# Mutations in a minibinder against an Rsd/AlgQ family anti-sigma factor

Target, an Rsd/AlgQ family anti-sigma factor from Pseudomonadota: MTKKFDHDGNPRPQTKKLIEDLLRQRQRMLVLLWELSKLDLKVVDNAIKDVLNDFIEILVDYIACGHFGLYHRIAEGTERRDPVRKTAEELYSRISRTTDIAVDFSERYEAADDDRLRSHLAEDLSTLGEEVTSRIELEDQLILAMLGPHYAIPSAAS

Starting binder, 64 residues: MNERLFEAKVRQVAKRFIRRAGMKDRDEALRLARELVEDFVNDPDMDFSEYMEAVQEVIDEYAQ

Predicted starting complex, target first:
């Protein structure tokens, strides 16, 4: 690993690297979500608690990597009044709503007692899974808008 | 800025230090975790890999 060099104060282009980091954390999070979904969540034991703690840790890593590393940079890097910028702003707003839901889950379950786990975890995890799916779809659209070639929109030519 | 996400991240990094590195002073774990998360959030030149390496270096140092 090489430290970045910033002689003129200009950062090196890191957008591709940030996206690769995000997708890596997404995959780690999805693996643990899948692992949780295979457990009988009504039987509260140490195995479920261990996987849940790991999932919350990775969930927060993934959400923070996206929010602070990538999406915040896109929002601040509004260069022009091109069509991609408006689309990015709309997608970012929707992604931010899913961020709040993920943080709600992490706060609710990072120190939850057995009664909360037994009574609510399965339902809340199902709801979170739907929100994560929505976030991934929005993320993919935003990433394509950022990294796609300058695009002469076929519908505008039609 | 999402302050709740920032604080959630600080807490998770501190828990990682306590659980995986055996750090015993919780105030020190939180303080160090906050410094690392702030560096990541506020430094546009720091990428996630560099941040995770810094986190791992703390873990390796204390796990000795």
């Amino acid at each position: 690993m090489t430290k970045k060099f910033d002689h003129d104060g200009n950062p090196r282009p890191q957008t591709k690297k940030l996206i690769e980091d995000l997708l890596r954390q997404r995959q780690r999070m999805l693996v643990l979500l899948w692992e949780l979904s295979k457990l009988d969540l009504k039987v509260v034991d140490n195995a479920i608690k261990d996987v849940l703690n790991d999932f919350i840790e990775i969930l927060v890593d993934y959400i923070a990597c996206g929010h602070f590393g990538l999406y915040h940079r896109i929002a601040e890097g509004t260069e022009r009044r091109d069509p991609v910028r408006k689309t990015a702003e709309e997608l970012y707003s929707r992604i931010s709503r899913t961020t709040d839901i993920a943080v709600d889950f992490s706060e609710r379950y990072e120190a939850a007692d057995d009664d909360r786990l037994r009574s609510h975890l399965a339902e809340d995890l199902s709801t979170l899974g739907e929100e994560v799916t929505s976030r991934i779809e929005l993320e993919d659209q935003l990433i394509l808008a950022m990294l796609g070639p300058h695009y002469a929109i076929p519908s505008a030519a039609s | 800025m999402n302050e709740r996400l920032f604080e959630a991240k600080v807490r998770q990094v501190a828990k990682r230090f306590i659980r995986r590195a055996g750090m015993k002073d919780r105030d020190e774990a939180l303080r160090l975790a906050r410094e690392l998360v702030e560096d990541f959030v506020n430094d546009p030149d720091m990428d996630f890999s560099e941040y995770m390496e810094a986190v791992q270096e703390v873990i390796d140092e204390y796990a000795q």

The site is largely helical. Target V60, I63, A64, C65, F68 and V103 form a nonpolar surface, bordered by the acidic D21, E57, D61, D100, D104, E107 and E110 and the basic K17 and R73. The binder lays helix 1 across this surface, with further contacts from helix 2, the following loop and the start of helix 3.

All structures and binding effects below, however plausible, are computed predictions rather than measurements. Each step mutates the parent sequence, the best binder so far, and is compared with it.

## Step 1: S49V

For the S49V variant, predicted binding to the target deteriorates. Binder S49, in helix 3, hydrogen-bonds to target K17, whereas valine only grazes target K17 and D21. The neighboring binder F48 also loses its backbone hydrogen bond to target D21. This charged edge appears to suit a small hydroxyl better than a branched hydrocarbon, and serine stays.

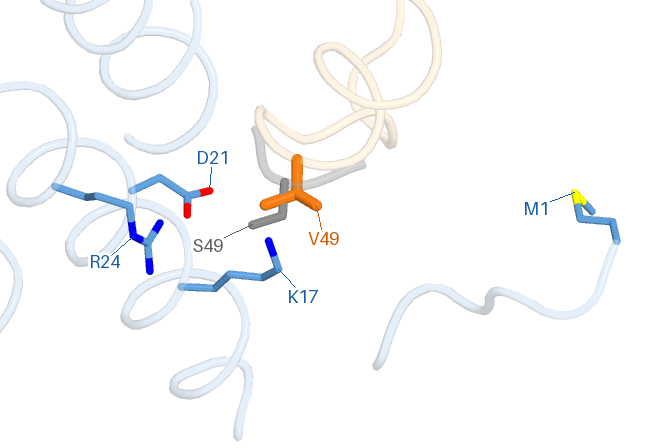
S49V, with the old side chain in gray, the new one in orange, and target residues including K17, D21 and R24 in blue. Here and below, any dashes link polar atoms that lie close in one sampled model; a bond that most other predictions lack is treated as absent in the text.

## Step 2: N2H

If we introduce N2H, we expect steady binding. In the loop before helix 1, binder N2 rests against target H67 and hydrogen-bonds to target D100. Histidine keeps the packing but directs its hydrogen bond to H67. The exchange of one polar partner for another seems even, and the mutation is not adopted.

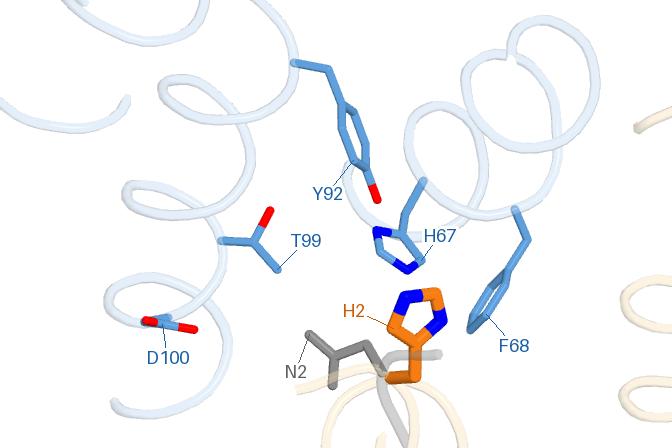
N2H beside target H67, F68 and D100.

## Step 3: E50D

The E50D variant is predicted to bind about as strongly as the parent sequence. Neither acid at this helix 3 position makes a lasting contact with the target, and shortening the side chain preserves its charge. Binder F40 gains packing against target G69 without evident benefit, so E50 remains.

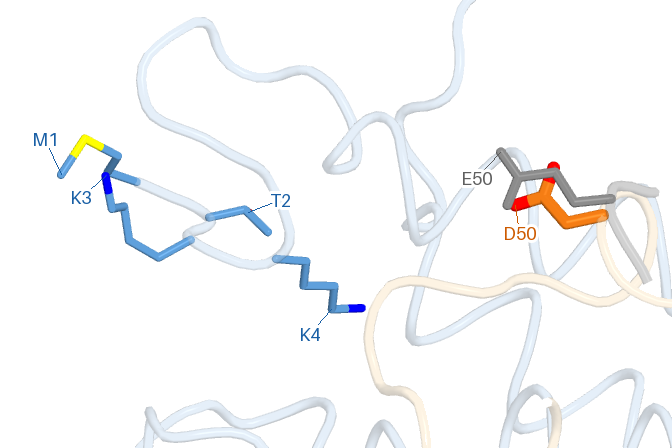
E50D with target residues M1 through K4.

## Step 4: D45N

Within the binder, the D45N change has little effect on predicted affinity. Binder D45, in the loop before helix 3, only brushes target Q14. Asparagine packs against target K4 and hydrogen-bonds to the backbone of target K4 and F5, while binder K15 loses its hydrogen bond to the backbone of target E110. Gains and losses may cancel, and the parent sequence stands.

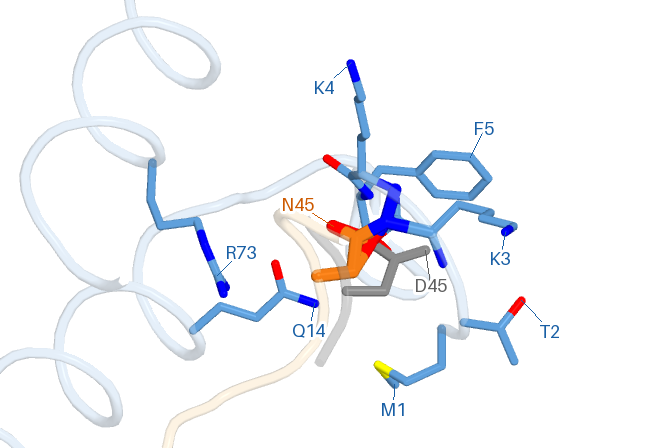
D45N with target K4, F5, Q14 and R73.

## Step 5: K9R, R20E and E50D

For this binder, combining K9R, R20E and E50D is predicted to hinder binding severely. In helix 1, R9 keeps the lysine's packing on target V60 and A64 and its salt bridge to target D61. Binder position 50 still has no stable contact. R20E, however, replaces a salt bridge to target E57 with two negative charges close together. Repulsion is a plausible cause, although neither helix 1 mutation is tested alone. The set is discarded.

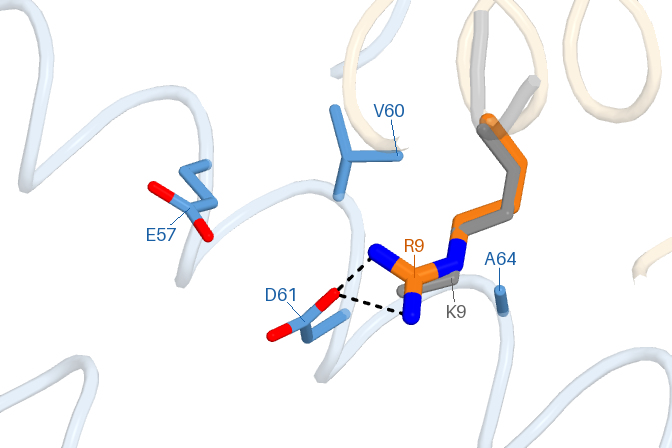
K9R among target E57, V60, D61 and A64.

## Step 6: R4Q, R16T and M46L

The complex between the target and the R4Q, R16T, M46L variant is predicted to be much looser than that of the parent sequence. In helix 1, Q4 still lies against target V103 but lacks the arginine's salt bridges to target D104 and E107. The short T16 hardly reaches target E57, giving up bridges to E57 and D61. Binder loop position 46 has no persistent contact either way, and binder F48 loses its backbone bond to target D21.

Stripping positive charge from a helix that faces acids may explain the loss, but the individual effects are unresolved. None of the mutations is kept.

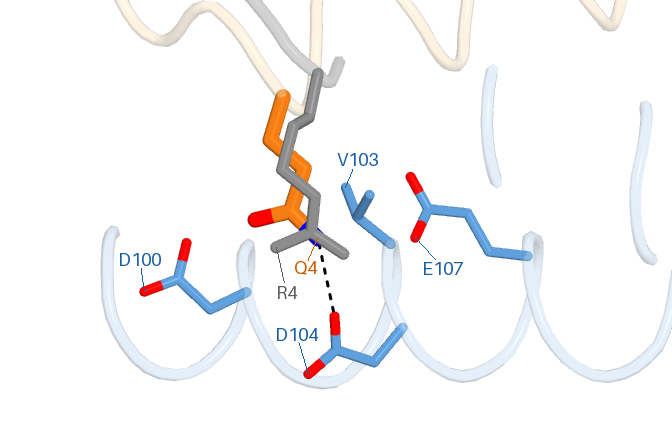
R4Q near target D100, V103, D104 and E107.

## Step 7: L5M, K9P and R16L

For the L5M, K9P, R16L variant, predicted binding deteriorates sharply. In the parent sequence, binder L5 sits among target I63, A64, H67, F68 and V103, while binder K9 and R16 pair with target acids. The variant cannot be placed reliably on the target, so its contacts are unknown. Proline lacks the backbone NH that a helix needs and may distort helix 1, and both positive charges are gone. Blame cannot be assigned to one mutation, and all are dropped.

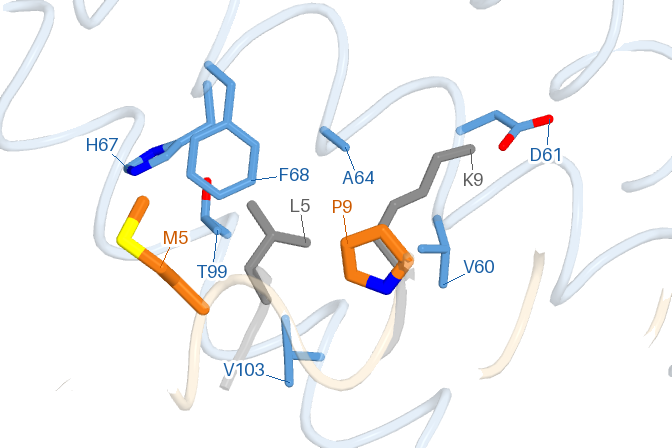
L5M and K9P, with the variant laid onto the parent sequence's pose, near target V60, D61, A64, H67, F68 and V103.

## Step 8: N2H, F40N and D47T

If we introduce N2H, F40N and D47T together, we expect tighter binding. Binder H2 hydrogen-bonds to target H67 instead of D100. In helix 2, N40 gives up the phenylalanine's faint contacts around target F68. In the following loop, T47 still packs against target K17 but no longer holds a negative charge near target D21. Elsewhere, binder D45 gains a salt bridge to target R73, and binder K9 loses its bridge to target D61.

Relief of repulsion at position 47 could contribute, particularly as N2H alone is neutral, but D47T is not isolated. This variant becomes the parent sequence.

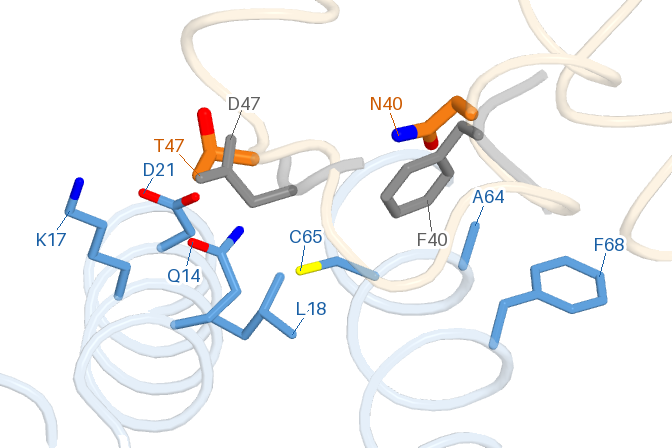
D47T and F40N with target K17, D21, A64, C65 and F68.

## Step 9: K9Q

The K9Q variant is predicted to bind more strongly. Binder K9, now without its salt bridge, packs against target V60 and A64, and glutamine does the same. Binder M1 gains contact with target S96, while binder D45 loses its bridge to target R73. These contacts do not clearly explain the gain, though a neutral amide may be easier to bury here than an unpaired charge. Q9 is carried forward.

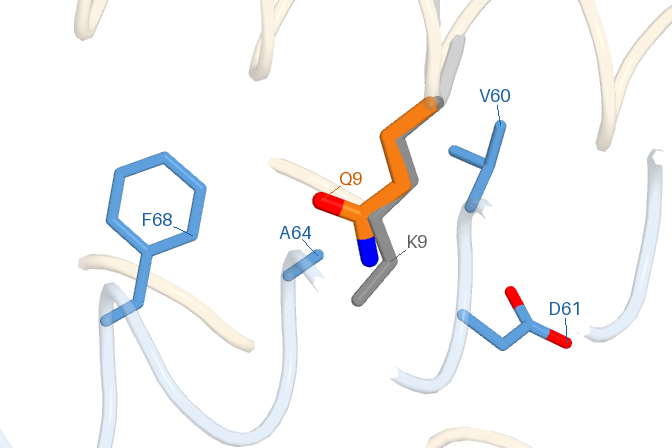
K9Q beside target V60, D61, A64 and F68.

## Step 10: N40F

Within the binder, the N40F change increases predicted affinity for the target. Asparagine has no stable partner, whereas the restored phenylalanine packs against target F68 and G69. Binder D43 also gains a backbone hydrogen bond to target R73. A large ring probably covers this nonpolar surface better, which suggests that step 8 succeeds despite F40N. F40 joins the parent sequence.

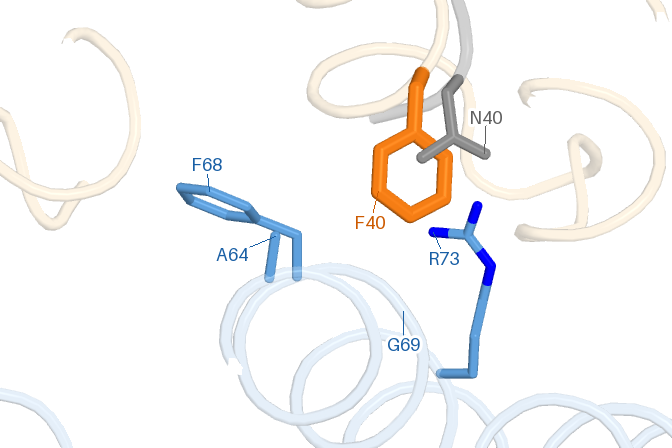
N40F with target A64, F68, G69 and R73.

## Step 11: H2N, E3M and A21G

For this binder, the combination of H2N, E3M and A21G is predicted to be roughly binding-neutral. In the current complex, histidine and asparagine at binder position 2 both pack against target H67 and hydrogen-bond to target D100. Binder positions 3 and 21, in helix 1, have no lasting target contact before or after. With the interface essentially unchanged, the parent sequence is retained.

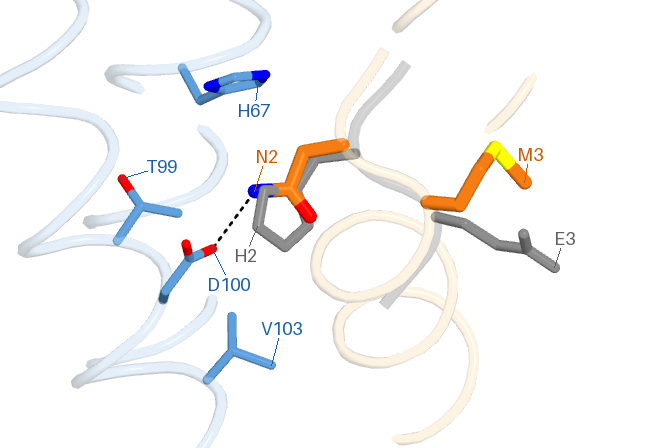
H2N and E3M near target H67, T99, D100 and V103.

## Step 12: L5A

The complex between the target and the L5A variant is predicted to be about as tight as that of the parent sequence. Binder L5 touches target I63, A64, H67, F68 and V103, and alanine keeps only F68. Binder H2 gains contacts with target S96, and binder R4 adds a salt bridge to target D100, which may compensate. An extensively packed side chain is thus not necessarily indispensable. With no gain, L5 stays.

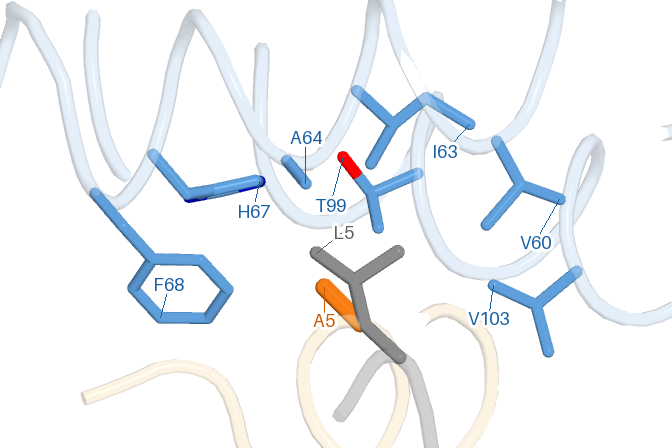
L5A facing target I63, A64, H67, F68 and V103.

## Step 13: R19L

For the R19L variant, binding is expected to persist unchanged. In the current parent sequence, binder R19 forms salt bridges from helix 1 to target D54 and E57, and leucine has no stable contact. These bridges may add little because water competes for the charges and binder R16 and R20 also pair with E57. The mutation is not kept.

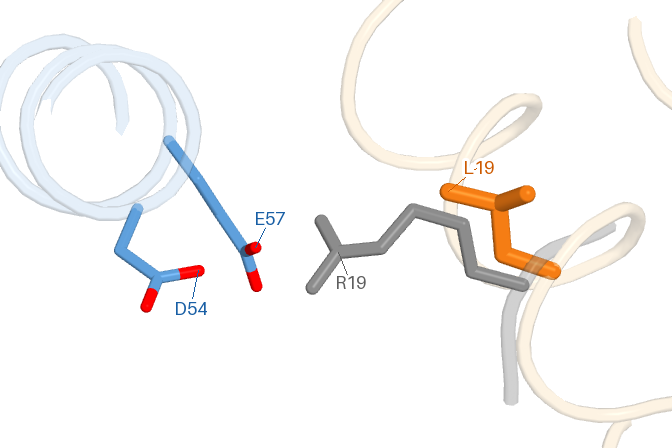
R19L opposite target D54 and E57.

## Step 14: R20V

If we introduce R20V, we expect binding to hold steady. Valine gives up binder R20's salt bridge to target E57 and forms nothing in its place. This refines the reading of step 5: if position 20 contributes to that decline, the likelier reason is the added negative charge rather than the missing bridge. R20 remains.

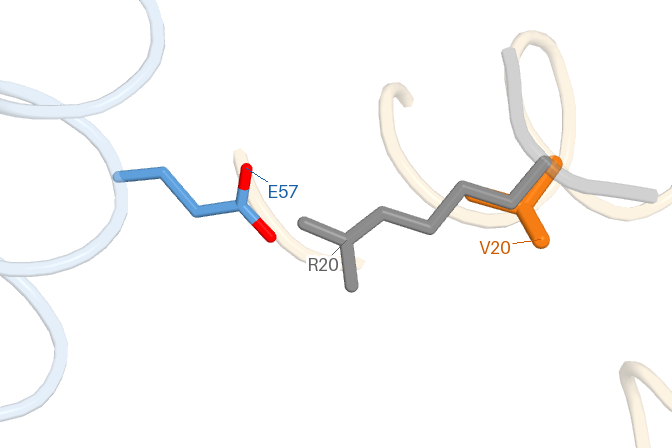
R20V opposite target E57.

## Step 15: R4K

The R4K variant is predicted to bind about as strongly as the parent sequence. Lysine preserves binder R4's salt bridges to target D104 and E107 but loses its packing against target V103. Either positive side chain appears to serve this acidic pair, with the packing adding little. The parent sequence is unchanged.

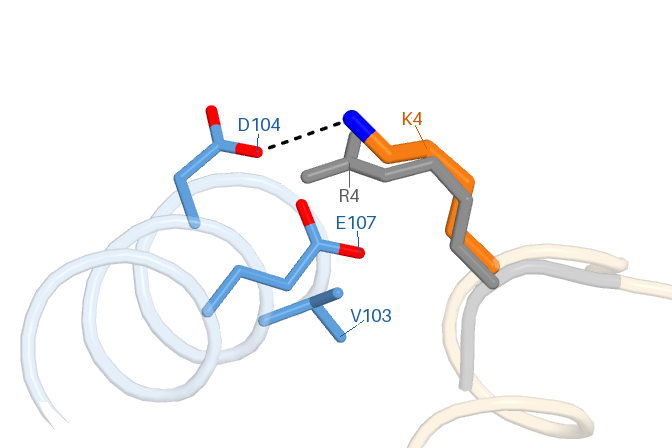
R4K with target V103, D104 and E107.

## Step 16: Q9V, V41W and M46Y

Within the binder, the Q9V, V41W and M46Y changes together greatly decrease predicted affinity. Binder Q9 packs against target V60 and A64 and, in this parent sequence, hydrogen-bonds to target D61. Valine keeps only V60. In helix 2, W41 touches target F68 as V41 does, while loop residue Y46 loses the backbone bond to target R73.

Binder F40 also loses contact with target G69, and binder F48 its packing on target D21. The bulky rings may displace their neighbors, but this cannot be separated from the losses at position 9. The variant is set aside.

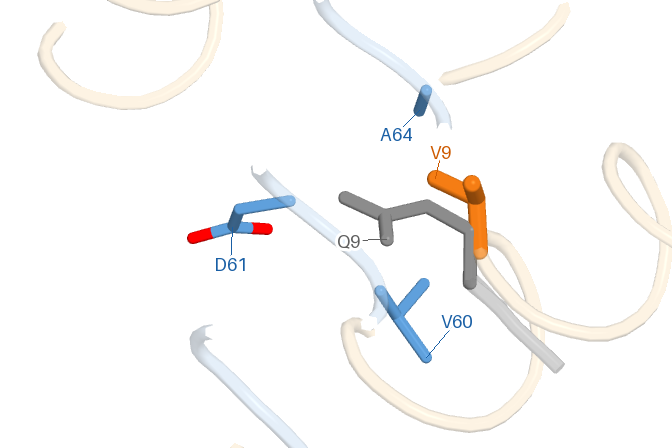
Q9V beside target V60, D61 and A64.

## Step 17: F48L

For this binder, F48L is predicted to hinder binding severely. In helix 3, binder F48 packs against target D21, Q25, D61 and C65, and its backbone hydrogen-bonds to D21. Leucine keeps the packing on D21 and C65 but loses the rest. Hydrophobicity alone seems insufficient, and the ring's breadth is probably needed to span this surface. F48 is retained.

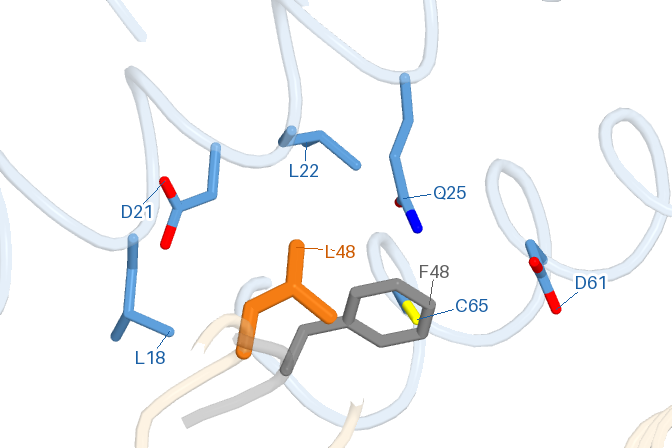
F48L among target D21, Q25, D61 and C65.

## The resulting binder

The best design comes from step 10 and differs from the start by N2H, K9Q and D47T. It has a confidently modelled interface and is predicted to bind far better than the starting binder.

Final sequence: MHERLFEAQVRQVAKRFIRRAGMKDRDEALRLARELVEDFVNDPDMTFSEYMEAVQEVIDEYAQ

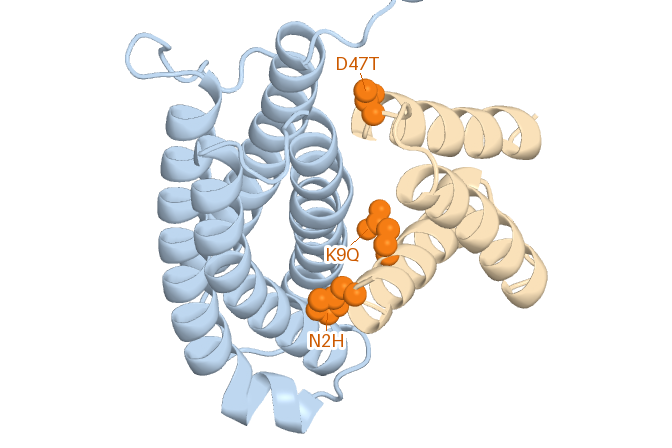
The whole final complex, with the target in pale blue, the binder in pale orange, and side chains that differ from the start as orange spheres.

## What the target wants from a binder

The predictions favor phenylalanine at binder position 48, spanning target D21, Q25, D61 and C65, and at position 40, against target F68 and G69. They prefer glutamine to lysine at binder position 9, over target V60 and A64, and serine to valine at position 49, beside target K17 and D21. An uncharged residue at binder position 47 is also consistent with better predicted binding, although that evidence comes from a combined change.

The favored helix 1 faces the target's acids with positive side chains: arginine or lysine at position 4 for target D104 and E107, and arginine at position 16 for target E57 and D61. These charges are removed only in combinations, so their individual worth is uncertain. Binder R19, R20 and L5 each tolerate the single replacement tried, and position 2 accepts asparagine or histidine.

The predictions argue most directly against replacing the ring at binder position 48 with leucine. More tentatively, they disfavor an acid facing target E57, proline within helix 1, removal of several positive charges at once, and bulky rings at binder positions 41 and 46.